# Shaping a minibinder against NapD

We start with a 74-residue minibinder: PPSFFNFGGKVLFVYYQVDGDDRAVQIDVDDLSDDELEEEFEEILRELSASTKDPDDVRIFYLFFLIFLRKRNR

Its target is the chaperone NapD from an unclassified Nitrospirota: MDISGVLAQVKPEKEKDVLQALRGMAGVEVHEVLPGGKVVLTIDTDTPDDAHDIAAAIRRLPGVLSTDLAFHYFDGDQDGLIDPALVDAFVENERG

Modelled complex:
Amino acid sequence: MDISGVLAQVKPEKEKDVLQALRGMAGVEVHEVLPGGKVVLTIDTDTPDDAHDIAAAIRRLPGVLSTDLAFHYFDGDQDGLIDPALVDAFVENERG
Amino acid sequence: PPSFFNFGGKVLFVYYQVDGDDRAVQIDVDDLSDDELEEEFEEILRELSASTKDPDDVRIFYLFFLIFLRKRNR
């Protein structure tokens, strides 16, 4: 079981449409909507690949400006199944 | 192996930004009590609070912490 915490930034004029679309997406839960189109959501999936697919679908919703990964939680056996693309937002503390 | 290393447990990756520097923290949740996990998150929150110009950054991170705790305990 994987849980991804995602901050989506949404055009304010598209906010209602995006929220309705997010409600129709399996595994997606909206927890809070803050001023300026900031949507705090989670993606609950069985695999990291599924989380990646859902995150990509969110990014292509009309009105979504960006998605930023805030956390990724792996629960259980993740042997060899961690998708490097999901970890691409993982940035080393020191820049060379 | 071509993938990330095998965690044999519960692992949390936390991503945030301080003064334009991207940060990533790996927390091996199996080794931490709830109190210890809270201390890890509070340290990040303190760092964010001291460095950010947008108070929403702290509030959003705190929301993610609470969401994680709720889901972990289910």

The binder's first strand pairs with a NapD strand, V11, L13's predecessor aside, through backbone hydrogen bonds: binder V11, F13 and Y15 meet target F74, H72 and A70. Its second helix lies across the target's sheet, setting F64 against NapD's G5, V6, L7, V40, A70 and F71, with salt bridges toward either end.

All structures and binding effects here come from computation rather than measurement. Each mutant is built on the template, the best design so far, and every swap is in the binder.

## 1. D54E, F64Y

Q: What do D54E and F64Y do?

A: The mutant scores below the template. Loop residue 54 loses its salt bridge to target K38. Y64 hydrogen-bonds to the backbone of target V6 and L7, but burying a hydroxyl in this greasy patch may be costly. Either swap could be responsible.

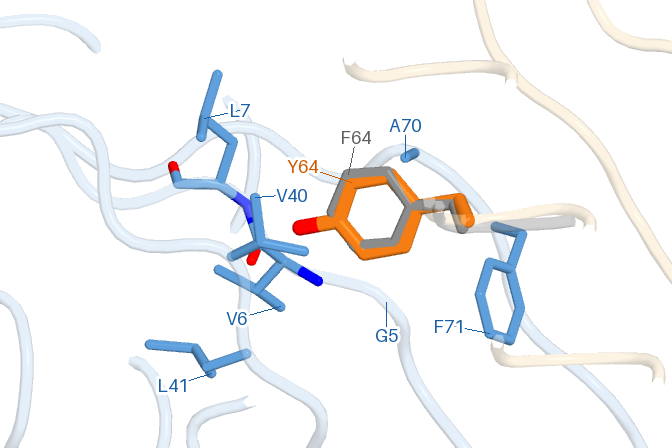
F64Y beside target V6, L7 and V40, with the old side chain gray, the new one orange and target residues blue. Throughout, dashed lines are the polar contacts of just the one model drawn; the text counts only contacts that most of the models share.

## 2. G9Q, K10E, L63M

Q: How about G9Q, K10E and L63M?

A: It scores level with the template. Q9 makes a backbone hydrogen bond with target G76, and M63 reaches target L34. E10 hydrogen-bonds to NapD's Y73 but sits near its D75, where repulsion may offset the gains.

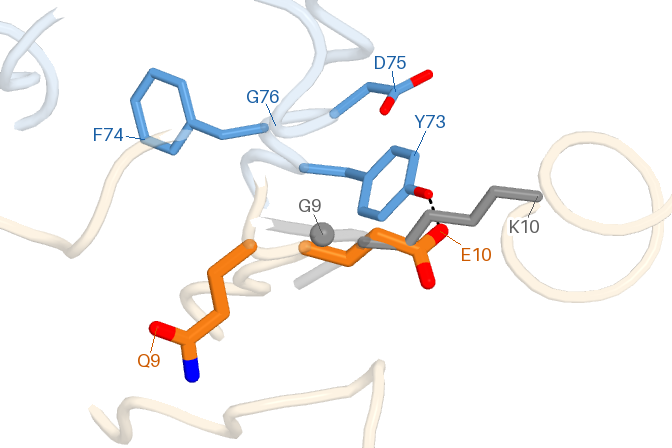
K10E and G9Q near target Y73, D75 and G76.

## 3. F13H, I67V, F68E

Q: Where do F13H, I67V and F68E land?

A: Far below the template, with no reliable placement on NapD. The original side chains touch target F74, H31, and F71 with Y73, respectively. A charge facing those last rings is one plausible culprit.

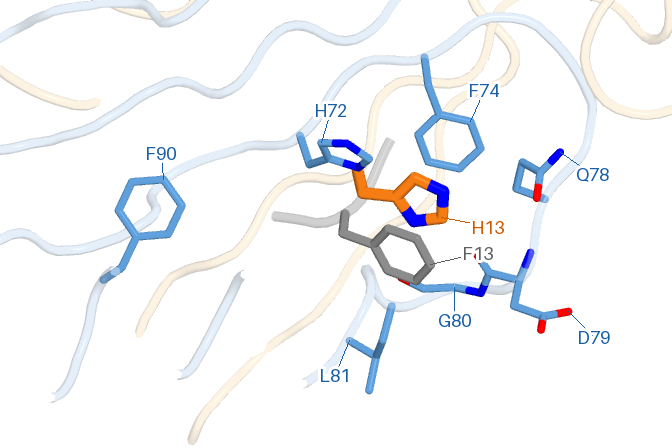
F13H with target H72 and F74.

## 4. D56K, F68Q

Q: What follows from D56K with F68Q?

A: This mutant scores far below the template, and its position is uncertain. D56K reverses the charge that pairs with target K38, while F68Q removes the ring against target F71 and Y73. Both could hurt.

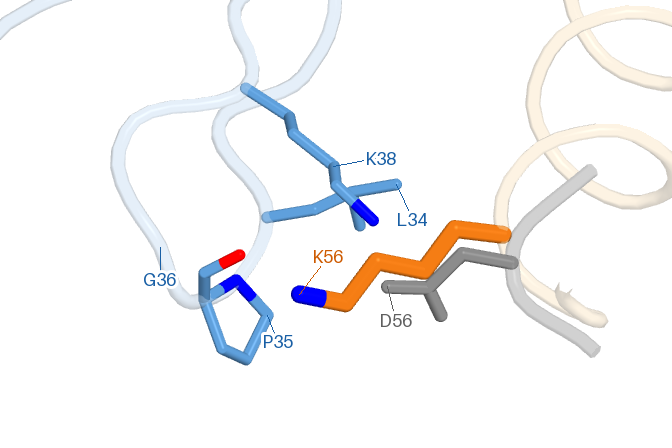
D56K, laid onto the earlier design's pose, near target L34 and K38.

## 5. K10A, D22P

Q: Do K10A and D22P make a difference?

A: The score is about unchanged. A10 still touches target Y73 and D75, suggesting that lysine's charge is dispensable. Position 22, on the second strand, makes no lasting contact either way.

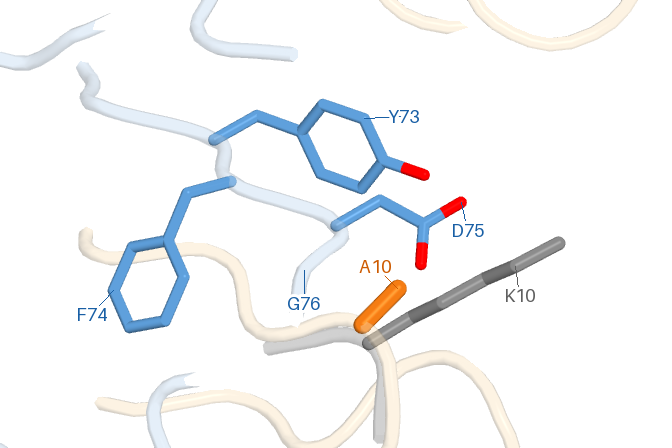
K10A beside target Y73 and D75.

## 6. F13L, Y15F

Q: And F13L with Y15F, both in the first strand?

A: They score on a par with the template. The backbone pairing survives, L13 still rests on target F74, and F15 adds target V87. The tyrosine hydroxyl appears unnecessary.

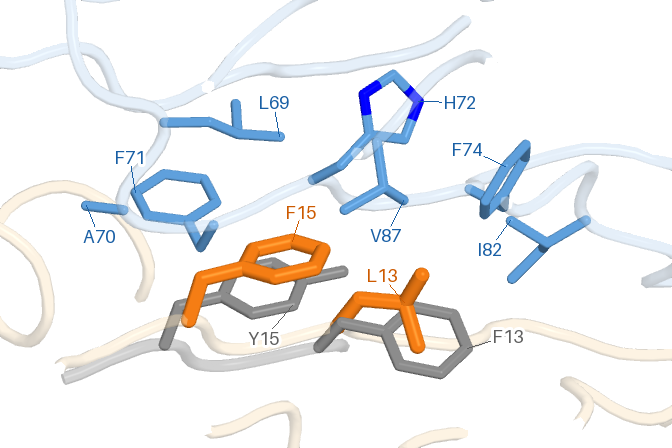
Y15F and F13L along target L69, F71, F74 and V87.

## 7. G8K, F68Y

Q: How do G8K and F68Y fare?

A: The mutant scores above the template and replaces it. Y68 keeps a ring against target F71 and Y73, while loop residue K8 only grazes target D77. Elsewhere, binder F5, N6 and V29 gain contacts with target I82, L81 and Y73, respectively. Neither swap can claim sole credit.

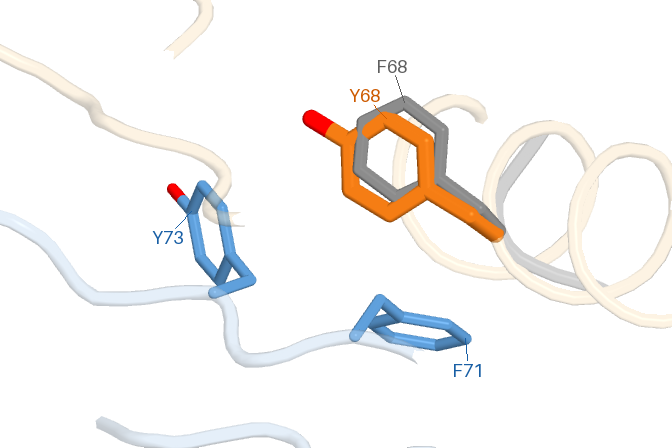
F68Y against target F71 and Y73.

## 8. D56Y, I67S, K71R

Q: What happens with D56Y, I67S and K71R in the second helix?

A: The score falls far below the template's, and no trustworthy arrangement emerges. The swaps remove the acid facing target K38, shrink the side chain on target H31, and reshape the base bridging target E29 and D44. Their effects cannot be separated.

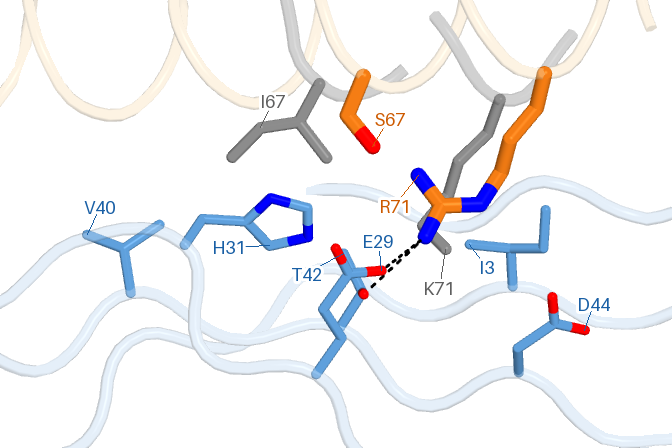
K71R and I67S near target I3, E29, H31 and D44.

## 9. F5Y, F13N, F64V

Q: What do you expect from F5Y, F13N and F64V?

A: This one scores far below the template. V64 retains target A70 and F71 but misses G5, V6, L7 and V40, probably leaving a hollow. Y5 also loses the loop's hold on target I82 and P84, although N13 keeps its backbone bond.

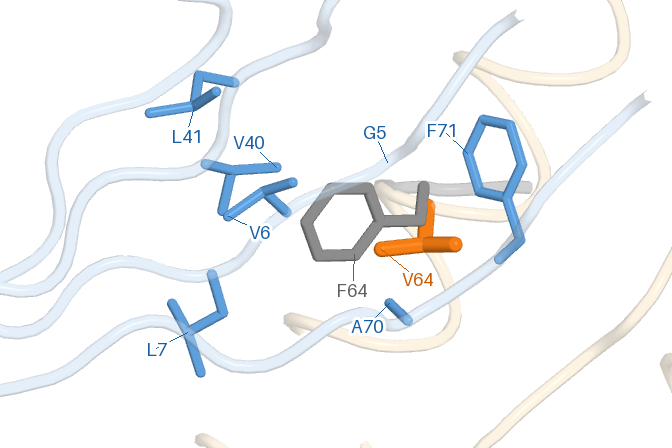
F64V facing target G5, L7, V40, A70 and F71.

## 10. V11T, I60T

Q: Suppose we make V11T and I60T?

A: The result scores far below the template. The binder shifts, T11 loses the backbone bond to target F74, and T60 keeps target L7 but loses L34. Disturbed strand pairing may explain the drop.

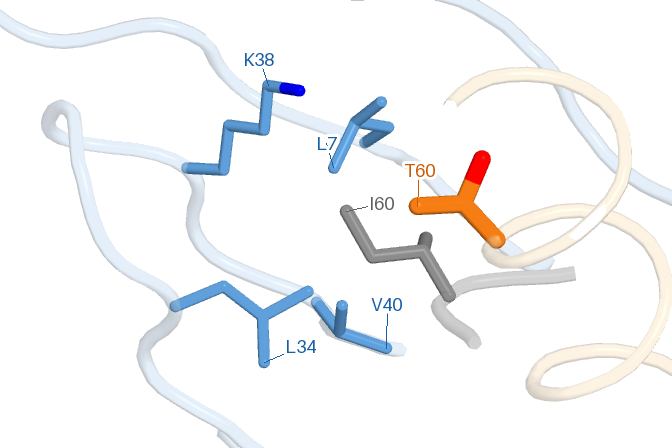
I60T near target L7 and L34.

## 11. F7L, F13L, R74Q

Q: Where do F7L, F13L and R74Q take us?

A: Above the template, so all three carry forward. Binder L7 keeps target I82 and gives up target F74, which L13 now touches. Q74 has no stable contact. F13L changed little alongside Y15F, so its companions or the new background may matter.

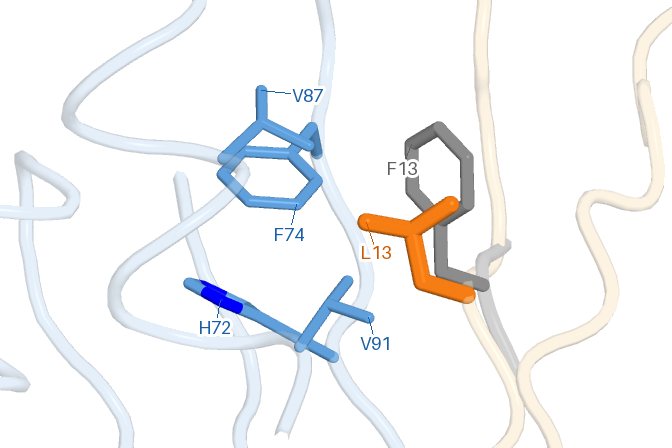
F13L beside target H72 and F74.

## 12. K8I, Y15E, D56A

Q: What comes of K8I, Y15E and D56A?

A: The mutant scores far below the template. The binder moves, and E15 loses both the backbone bond to target A70 and the surrounding packing, a nonpolar setting that probably disfavors an acid. A56 forfeits the salt bridge to target K38, and I8 has no lasting partner.

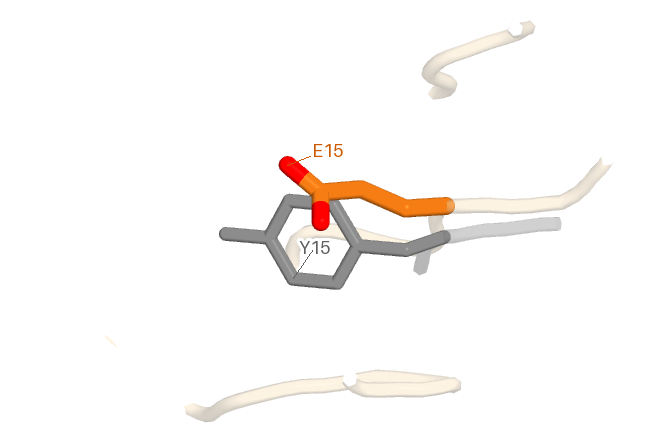
Y15E, with the old binder laid onto the new pose and no target residue near enough to draw.

## 13. F5S, D56E, F61L

Q: How do F5S, D56E and F61L compare?

A: They score above the template, and this mutant takes over. The longer E56 keeps the salt bridge to target K38 and also lies against it, a possible source of the gain. S5 gives up target P84, and position 61 stays off the interface, but indirect effects remain possible.

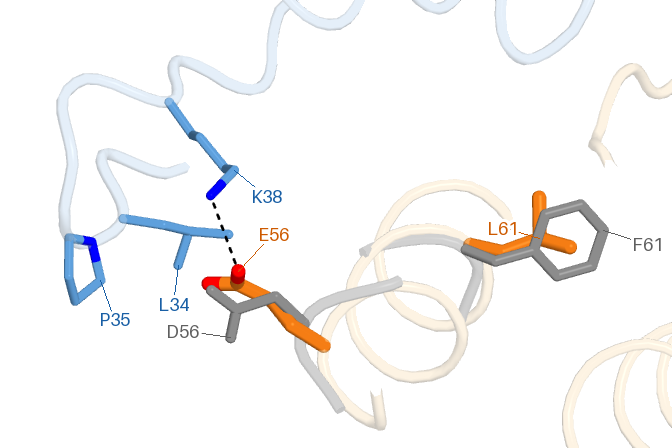
D56E and F61L, with target L34, P35 and K38.

## 14. F4L, V11W, F64M

Q: What about F4L, V11W and F64M?

A: The mutant scores below the template. W11 and M64 keep their predecessors' partners, L4 brushes target V87, and binder K71 loses target T42. These small contact changes do not clearly explain the result.

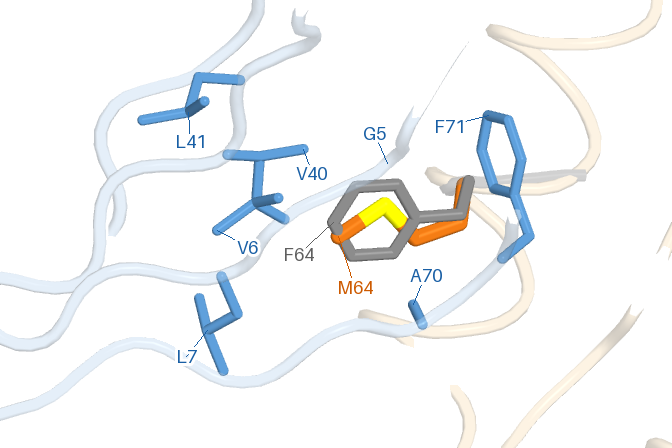
F64M among target G5, L7, V40 and F71.

## 15. L7P, Y15L, I60T

Q: Do L7P, Y15L and I60T move the score?

A: It stays about level. L15 preserves the backbone bond to target A70 and touches target L69 and V87. P7 loses target F74 and T60 loses target L34, while binder K10 gains a salt bridge to target D75. Tolerance of I60T here casts suspicion on V11T in mutant 10.

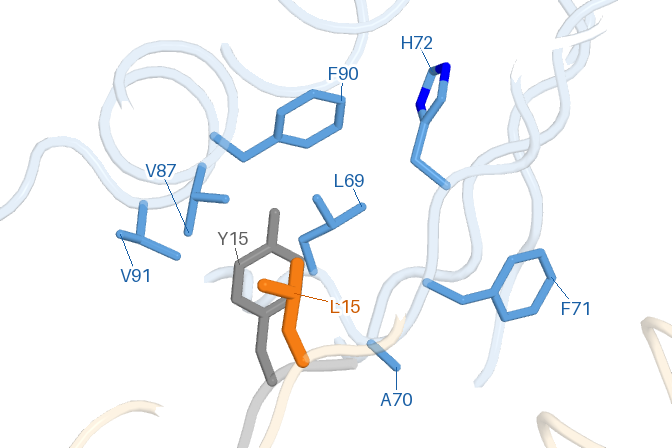
Y15L near target L69, A70 and V87.

## 16. F4R, I60V, Y68A

Q: What is the effect of F4R, I60V and Y68A?

A: They score below the template. A68 loses target Y73, V60 loses target L34, and R4 finds no steady partner. Since the previous mutant tolerates losing L34, the missing ring seems the likelier cause.

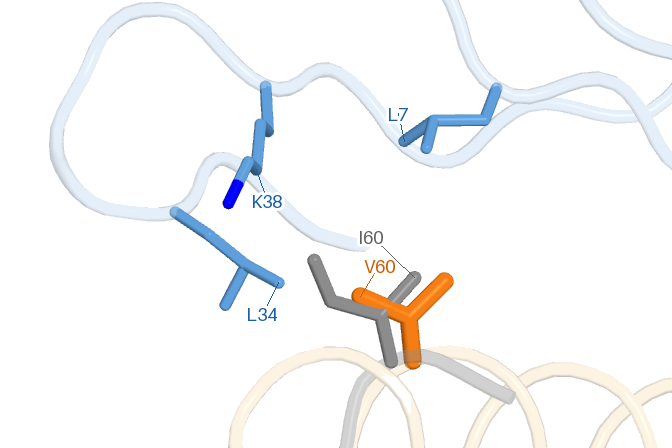
I60V beside target L7, L34 and K38.

## 17. L12T, R70N

Q: How does L12T with R70N turn out?

A: It scores far below the template. L12 sits against target F71 and Y73, whereas the smaller, more polar T12 merely skims them. R70 has only a glancing contact with target H31 to lose, so the strand swap probably matters more.

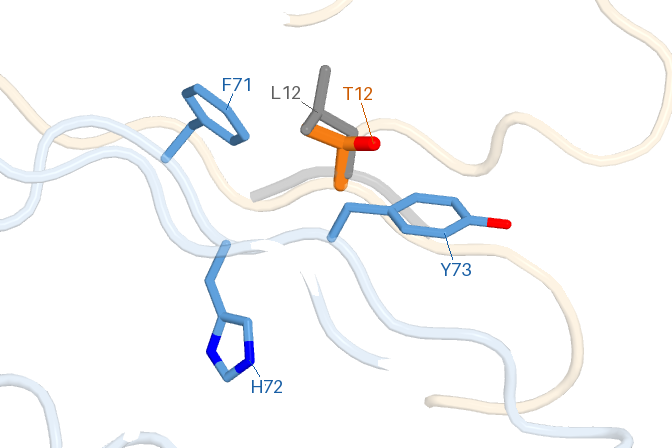
L12T facing target F71, H72 and Y73.

## 18. V11F, I60W, L63F

Q: What do V11F, I60W and L63F bring?

A: A score far below the template's. F11 stays paired with target F74, W60 trades target L34 for A70, and F63 settles on L34. Binder E56 loses its salt bridge to target K38, perhaps because the added bulk unseats the helix.

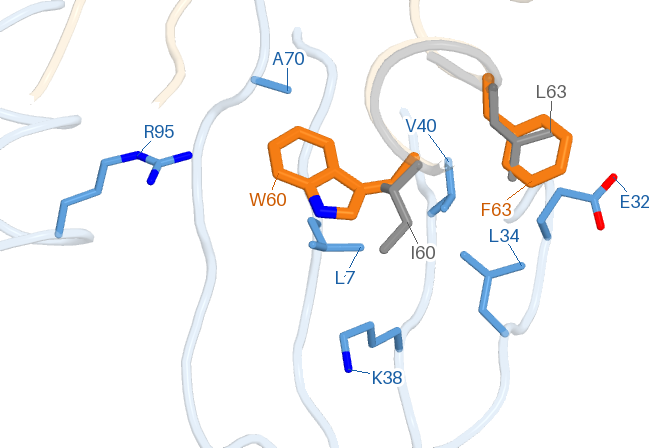
I60W and L63F near target L7, L34, K38 and A70.

## What NapD wants from a binder

The best design is mutant 13: PPSFSNLKGKVLLVYYQVDGDDRAVQIDVDDLSDDELEEEFEEILRELSASTKDPEDVRILYLFFLIYLRKRNQ

It carries F5S, F7L, G8K, F13L, D56E, F61L, F68Y and R74Q, and scores far above the start, with a confidently predicted interface.

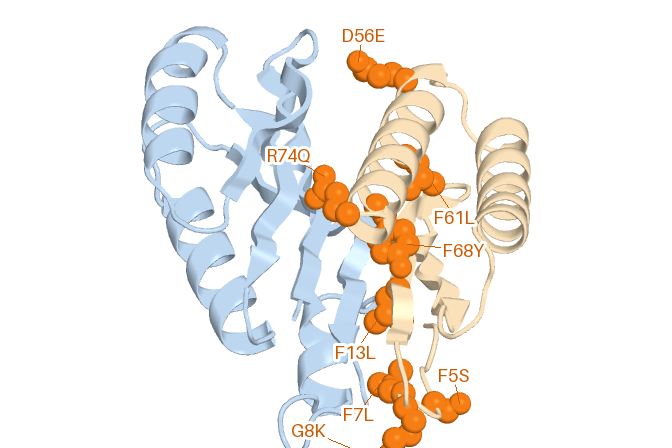
The final complex, with the target pale blue, the binder pale orange and side chains that differ from the start as orange spheres.

The predictions favor a binder strand paired through positions 11, 13 and 15 with target F74, H72 and A70. Valine suits 11, leucine suits 12 and 13, and 15 accepts tyrosine, phenylalanine or leucine.

On the binder's helix, they favor phenylalanine at 64, over the patch around target G5 and V40, and an aromatic ring at 68, against target F71 and Y73. The best design keeps isoleucines at 60 and 67, flanked by an acid at 56 for target K38 and lysine at 71 for target E29 and D44.

Because the swaps come in groups, the warnings are inferences: avoid polar replacements at 11, 12 and 15, replacing F64, removing the ring at 68 or the acid at 56, and crowding 60 and 63 with large aromatics.